The target is a DUF7674 family protein.

Target sequence: MNYDQAAMELASRVRRRFPEEASRTDLWLEERGSADLPQSGYLWIEAFAGRVTDAVRDRRSANVIELTGFFAVEYREGSAAVQHIIDVAFAENILFGIDADARRWAWPHIATAIRQLYAGIWGVPRP

Starting nanobody, numbered sequentially along the chain: QVQLQESGGGLVQPGGSLRLSCAASGTIFSVSQLGWYRQAPGKERELVASIKFDGGTAYAESVEGRFTISRDNVKNTLYLQMNSLKPEDTAMYYCRDKFDDSWGQGTQVTVSS

Modelled complex:
Amino acid sequence: MNYDQAAMELASRVRRRFPEEASRTDLWLEERGSADLPQSGYLWIEAFAGRVTDAVRDRRSANVIELTGFFAVEYREGSAAVQHIIDVAFAENILFGIDADARRWAWPHIATAIRQLYAGIWGVPRP
Amino acid sequence: QVQLQESGGGLVQPGGSLRLSCAASGTIFSVSQLGWYRQAPGKERELVASIKFDGGTAYAESVEGRFTISRDNVKNTLYLQMNSLKPEDTAMYYCRDKFDDSWGQGTQVTVSS
């Protein structure tokens, strides 16, 4: 099954809700050569998870809460396809490359549904 | 339509090494959409290693320090270098396209004395 349409539709909803973060995501991808690749909703959502990573690095708790909260609602209300994309593209990647202290700080600010997905992939961040 | 072909599995003694390859053909957006998974007998499939579009890597705790994921974007190929193999690493190893939720046929790795 190809989930790309669901990912593209999810990306459209994310762009409408978070236009500044979406623009930064577009730029991030463009700087890394995305213009030479076919469009991919999966790749875009994976890249967008980096906006959570940025907020964690900067200790911006309100952004972590708001971003992960949006995806938690999408997960709860979404189709199996949307749930799949949130799991493998977003939740897997929100703390990528973040040091242990930052992960511990972030954990209580991440929406519960997203924490559960992350923990199912990587485990609960160690103290 | 994406086709995934794993290779490189085999029988090896504890402490040995193997290098797995996953060649992707058809429409693929980026090798980073691929990941290495494994399934031991009687267990569910689990993520072993992934690599992001920007080259960042992540590993399951059970293999970190022993396995290395890498990619060749020109050949659309994903690799898994497995060192210091243990009997617990015995499993069918799969390449998965996370984008399409499709799986290769798998390559068997058996670690036994």

Every structure and binding outcome described here is computed rather than measured.

## Candidate 1: D101A

In the D101A variant, binding is predicted to be weaker than in the starting design, which remains the baseline. Asp101, in the binder's CDR3, rests against target Tyr3 and His84, whereas alanine makes no lasting contact. Other contacts shift too, and the hydrogen bonds from binder Ser50 to target Glu92 and from the binder's Lys98 backbone to target His84 disappear. Alanine is probably too small to support this part of the loop.

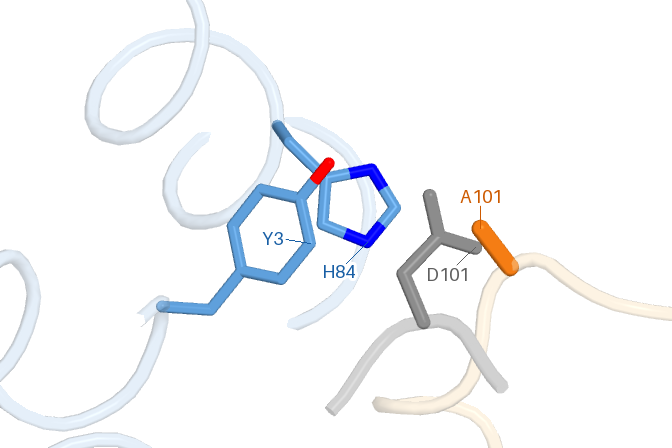
D101A beside target Tyr3 and His84, with the old side chain gray, the new one orange and target residues blue. Throughout, dashed lines are the polar contacts of just the one model drawn; some don't hold up in repeat predictions, and the text doesn't count them.

## Candidate 2: D54S

After D54S, the binder is expected to show a large loss in affinity relative to the baseline. Asp54 in CDR2 lies against target Trp28. With serine, the binder cannot be placed reliably, so there are no new contacts to interpret. The carboxylate may matter because the positively charged target Arg32 is nearby. Asp54 is retained.

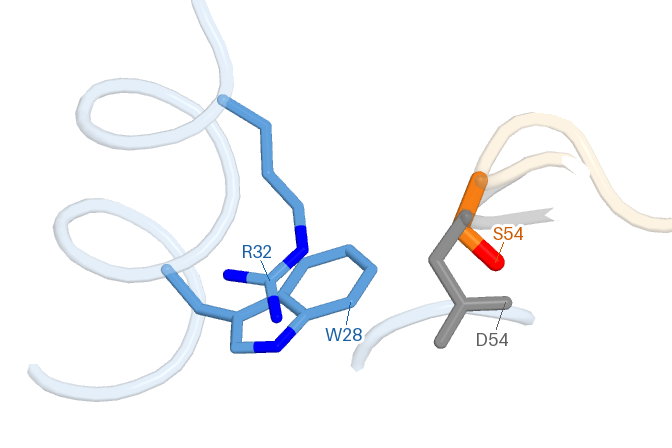
D54S with target Trp28 and Arg32.

## Candidate 3: Q33G

The Q33G change is predicted to help binding greatly. Gln33 in CDR1 presses against target Tyr42, while glycine only grazes Tyr42 and Glu46. Meanwhile, binder Val31 gains a contact with target Ser40. Removing the side chain may relieve crowding against the target's helix, or glycine's flexible backbone may let CDR1 settle more comfortably. Q33G is carried forward as the new baseline.

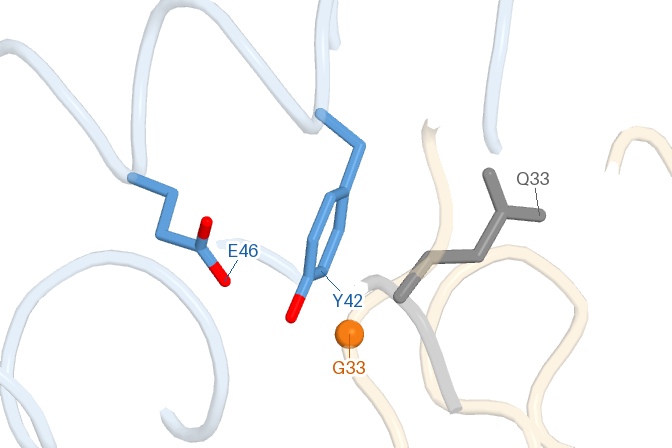
Q33G with target Tyr42 and Glu46.

## Candidate 4: K52R

Variant K52R is predicted to be affinity-preserving. At this CDR2 position, lysine and arginine both lie against target Glu46 and Phe96. Each offers a positive charge near the acid and a flexible hydrocarbon stem that suits the ring, which may explain their equivalence. A salt bridge from binder Asp54 to target Arg32 is lost without evident cost. The baseline keeps Lys52.

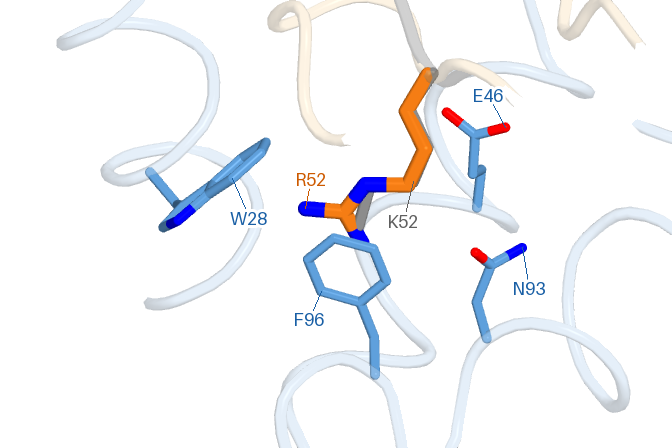
K52R among target Trp28, Glu46, Asn93 and Phe96.

## Candidate 5: K98Q

In the K98Q variant, modelled binding is far weaker than in the baseline. Lys98 in CDR3 runs alongside target Tyr42 and Val88, hydrogen-bonds through its backbone to His84 and forms a salt bridge with Glu92. The glutamine variant yields no trustworthy bound arrangement. Glutamine is shorter and neutral, so loss of the salt bridge is a likely cause. The change is discarded.

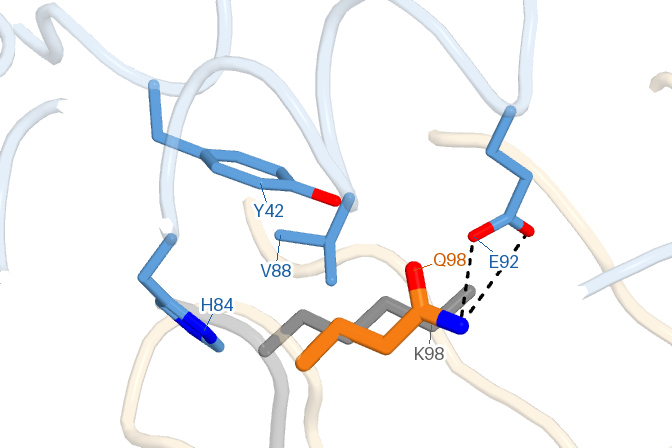
K98Q with target Tyr42, His84, Val88 and Glu92.

## Candidate 6: K52Y

After K52Y, predicted affinity falls far below that of the baseline. Tyrosine keeps lysine's contacts with target Glu46 and Phe96 and adds a hydrogen bond to Asn93, while binder Val31 loses touch with target Ser40. These contacts alone do not explain so large a drop. Since arginine is tolerated, the position may need positive charge or flexibility, and tyrosine offers little of either. Lys52 stays.

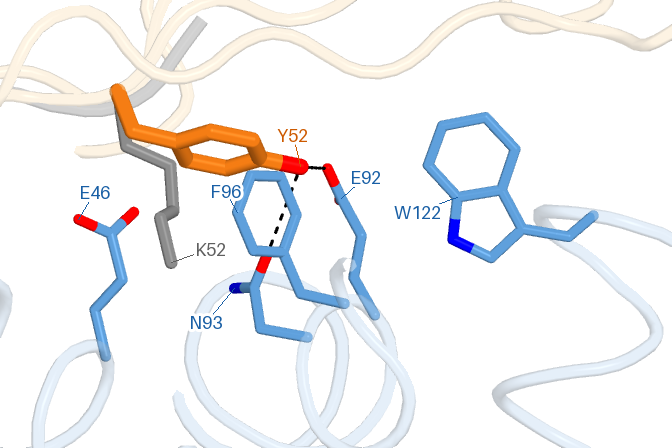
K52Y among target Glu46, Glu92, Asn93, Phe96 and Trp122.

## Candidate 7: D101F

The D101F change is computed to hurt binding severely. Phenylalanine touches target Tyr3 and His84, as aspartate does. Binder Phe99 also reaches target Tyr3, and binder Asp54 loses its salt bridge to target Arg32. Although an aromatic ring is often a good partner for tyrosine and histidine, this site may prefer a compact polar group. The baseline is unchanged.

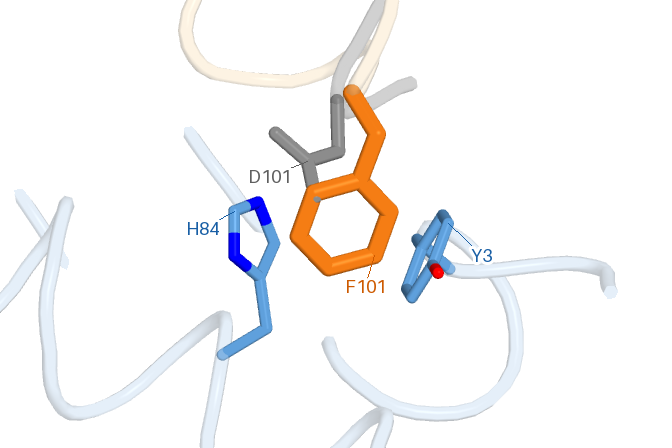
D101F beside target Tyr3 and His84.

## Candidate 8: D100K

Variant D100K is modelled as affinity-preserving. Asp100 in CDR3 only brushes target Tyr3, whereas lysine forms a salt bridge with target Asp4. Binder Lys52 and Phe99 gain contacts with target Asn93 and Tyr3, respectively, and binder Val31 parts from target Ser40. An ion pair must repay the cost of shedding water and ordering a side chain, and this one may only break even. The change is not adopted.

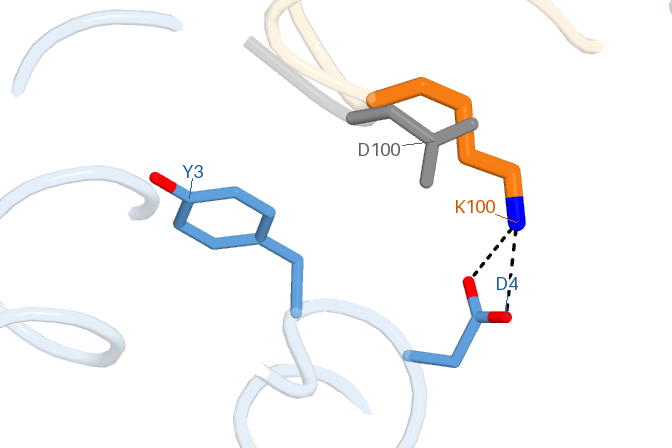
D100K with target Tyr3 and Asp4.

## Candidate 9: D101S

In the D101S variant, the bond with the target is predicted to be much weaker than in the baseline. Serine retains aspartate's contact with target Tyr3 but loses the one with His84. Together with the alanine result, this suggests that position 101 needs enough length to reach both residues, and that polarity alone is insufficient. Serine is set aside.

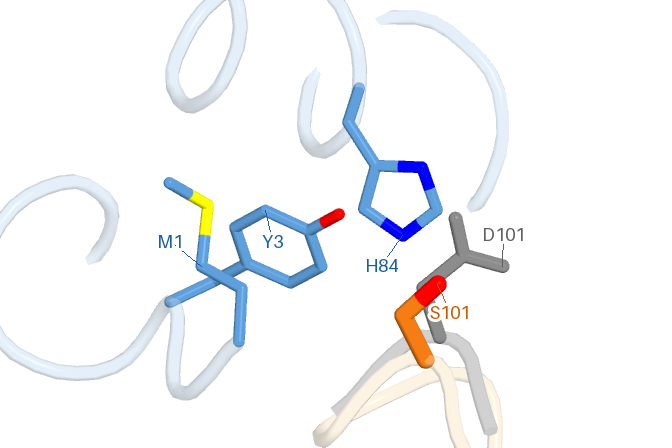
D101S with target Met1, Tyr3 and His84.

## Candidate 10: S50M

After S50M, a large loss in affinity is expected relative to the baseline. Ser50 in CDR2 hydrogen-bonds to target Glu92. Methionine gives up that bond and lies against target Glu92, Phe96 and Trp122. Among other shifts, binder Ser32 gains a hydrogen bond to target Glu46. The added contacts probably cannot compensate for placing a bulky nonpolar group against a carboxylate deprived of its partner. Ser50 is kept.

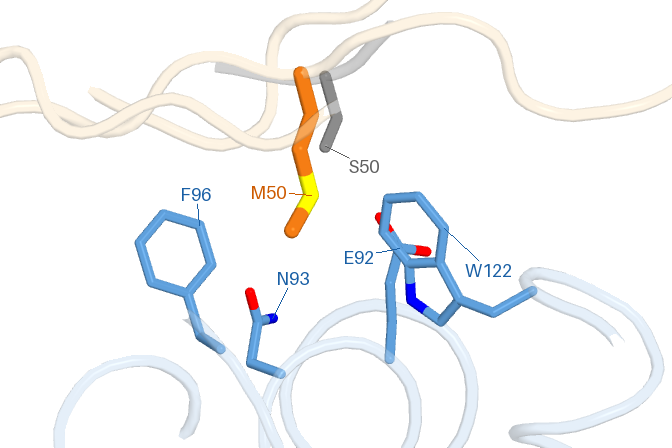
S50M among target Glu92, Asn93, Phe96 and Trp122.

## Candidate 11: R96D

The R96D change is predicted to hurt binding greatly. Arg96, at the base of CDR3, only skims target His84 and Val88, and aspartate makes no persistent contact. Binder Val31 also loses target Ser40, and binder Asp54 loses its salt bridge to target Arg32. So little direct contact suggests an indirect cause, perhaps repulsion within a CDR3 already rich in aspartate. The baseline stands.

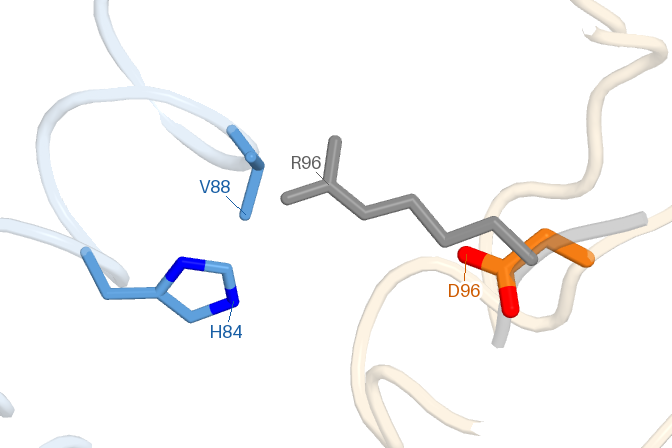
R96D with target His84 and Val88.

## Candidate 12: D101N

Variant D101N is predicted to be affinity-enhancing. Asparagine preserves aspartate's contacts with target Tyr3 and His84 and adds a hydrogen bond to Tyr3. Nearby, binder Phe99 now meets target Ser40. Unlike alanine, serine or phenylalanine, asparagine closely matches aspartate's shape, so it probably keeps the fit while offering a neutral amide that can both donate and accept hydrogen bonds. The baseline becomes Q33G+D101N.

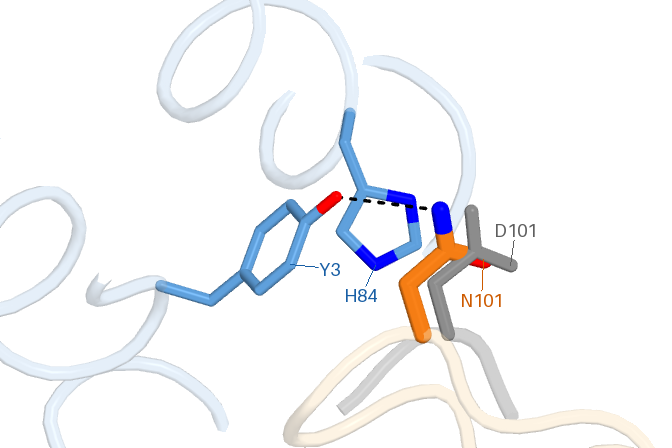
D101N beside target Tyr3 and His84.

## Candidate 13: K98R

In the K98R variant, computed binding is far weaker than in the baseline. Arginine keeps the contacts with target Tyr42 and Val88 and the salt bridge to Glu92. However, the backbone hydrogen bond to target His84 is lost, as is the bond from binder Ser50 to target Glu92. The broader guanidinium group seems to disturb this network. Considered with K98Q, the result suggests that both the charge and the shape of lysine matter. Lys98 stays.

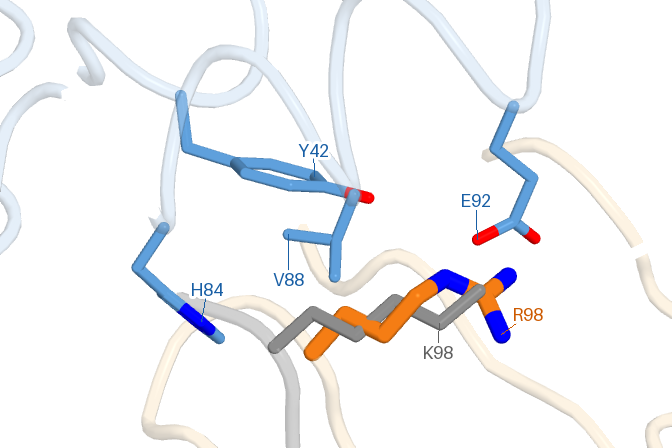
K98R with target Tyr42, His84, Val88 and Glu92.

## Candidate 14: R96N

After R96N, the binder is expected to roughly match the baseline in affinity. Asparagine gives up arginine's faint contacts with target His84 and Val88. Elsewhere, CDR2 gains contacts with target Trp28, Glu46 and Asn93, without net benefit. Tolerance of a neutral residue suggests that the R96D penalty comes from adding negative charge more than from removing arginine. The change is not carried forward.

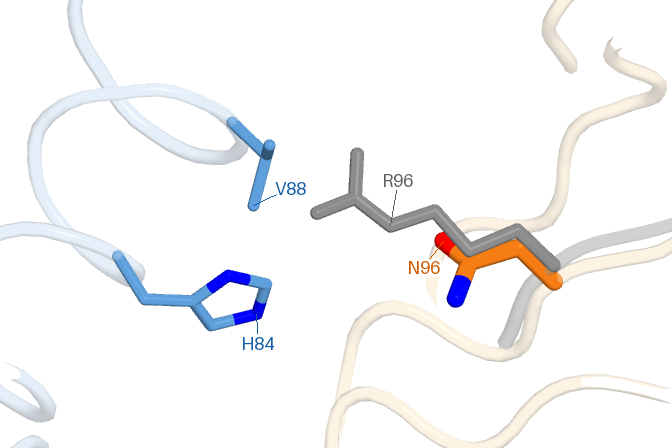
R96N with target His84 and Val88.

## Candidate 15: F99R

The F99R change is predicted to help binding. Phe99 in CDR3 sits against target Asp4, Ser40 and Tyr42. Arginine maintains these contacts and adds a salt bridge to Asp4 and a hydrogen bond to Ser40, apparently satisfying polar groups that a phenyl ring can only cover. The CDR2 contacts seen with R96N also appear, but they bring no gain in that variant, so arginine's own bonds are the likelier cause. The baseline becomes Q33G+F99R+D101N.

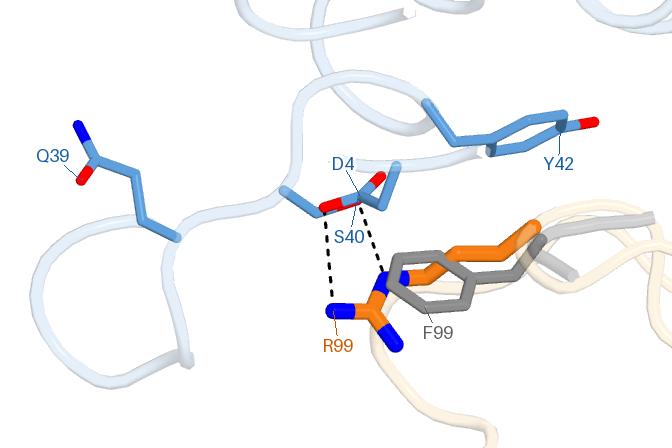
F99R among target Asp4, Gln39, Ser40 and Tyr42.

## Candidate 16: Y59F

In the Y59F variant, predicted binding is about as strong as in the baseline. Tyr59 in CDR2 makes only glancing contact with target Trp122, and phenylalanine does the same. The hydroxyl group therefore appears to contribute little at this edge of the interface. Tyr59 is retained.

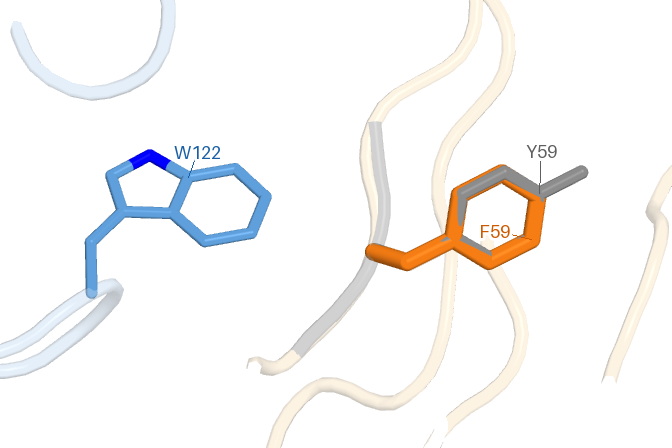
Y59F beside target Trp122.

## Candidate 17: R96K

After R96K, computed affinity is on a par with the baseline. Lysine, like arginine, is positively charged and only just reaches target His84 and Val88. The backbone of binder Val31 gains a hydrogen bond to target Ser40, with no clear benefit. Position 96 thus accepts arginine, lysine and asparagine, and only the acidic substitution is penalized. The baseline keeps Arg96.

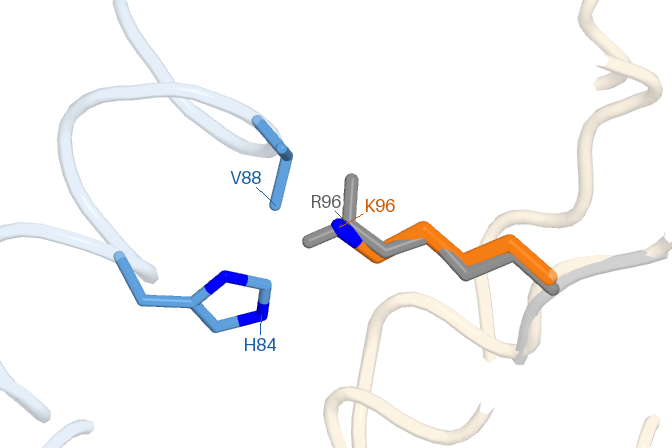
R96K with target His84 and Val88.

## What the target wants from a binder

The best design is Q33G+F99R+D101N. It has a confidently modelled interface and is predicted to bind far better than the starting nanobody.

Final sequence: QVQLQESGGGLVQPGGSLRLSCAASGTIFSVSGLGWYRQAPGKERELVASIKFDGGTAYAESVEGRFTISRDNVKNTLYLQMNSLKPEDTAMYYCRDKRDNSWGQGTQVTVSS

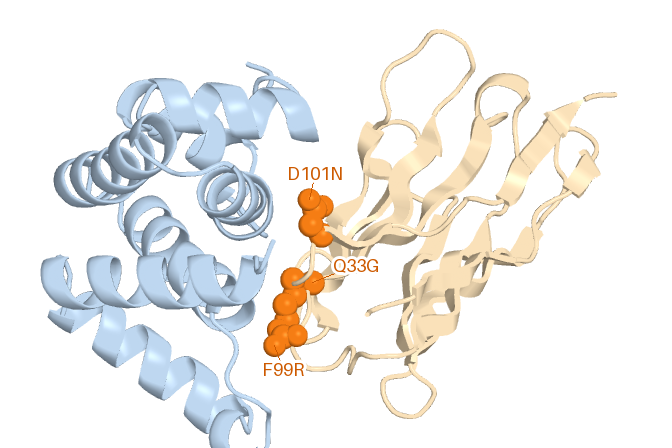
The final complex, with the target pale blue, the binder pale orange and the side chains that differ from the start as orange spheres.

The predictions favor a CDR3 with closely fitted polar side chains. Binder Lys98 pairs with target Glu92 while lying along Tyr42 and Val88, and neither glutamine nor arginine replaces it. Binder Arg99 supplies charge and hydrogen bonding for target Asp4 and Ser40. At binder position 101, a medium-sized polar residue, preferably asparagine, spans target Tyr3 and His84.

In CDR1, the predictions favor glycine over glutamine at position 33, with Val31 resting on the target loop from Leu37 to Ser40. In CDR2, they favor a small hydrogen-bond donor at 50, a flexible positive residue at 52 and aspartate at 54. Hydrophobic contact comes from binder Phe53, set among target Trp28, Leu29, Arg32, Leu37 and Leu43, and from binder Leu47 and Ala58 beside target Trp122, although no candidate tests these positions.

The choices to avoid in the binder are methionine at 50, tyrosine at 52, serine at 54, negative charge at 96, and very small or aromatic residues at 101. Extra contacts alone do not raise predicted affinity. The modelled gains appear to come from making room at the target's helix and from adding polar bonds while preserving the existing fit.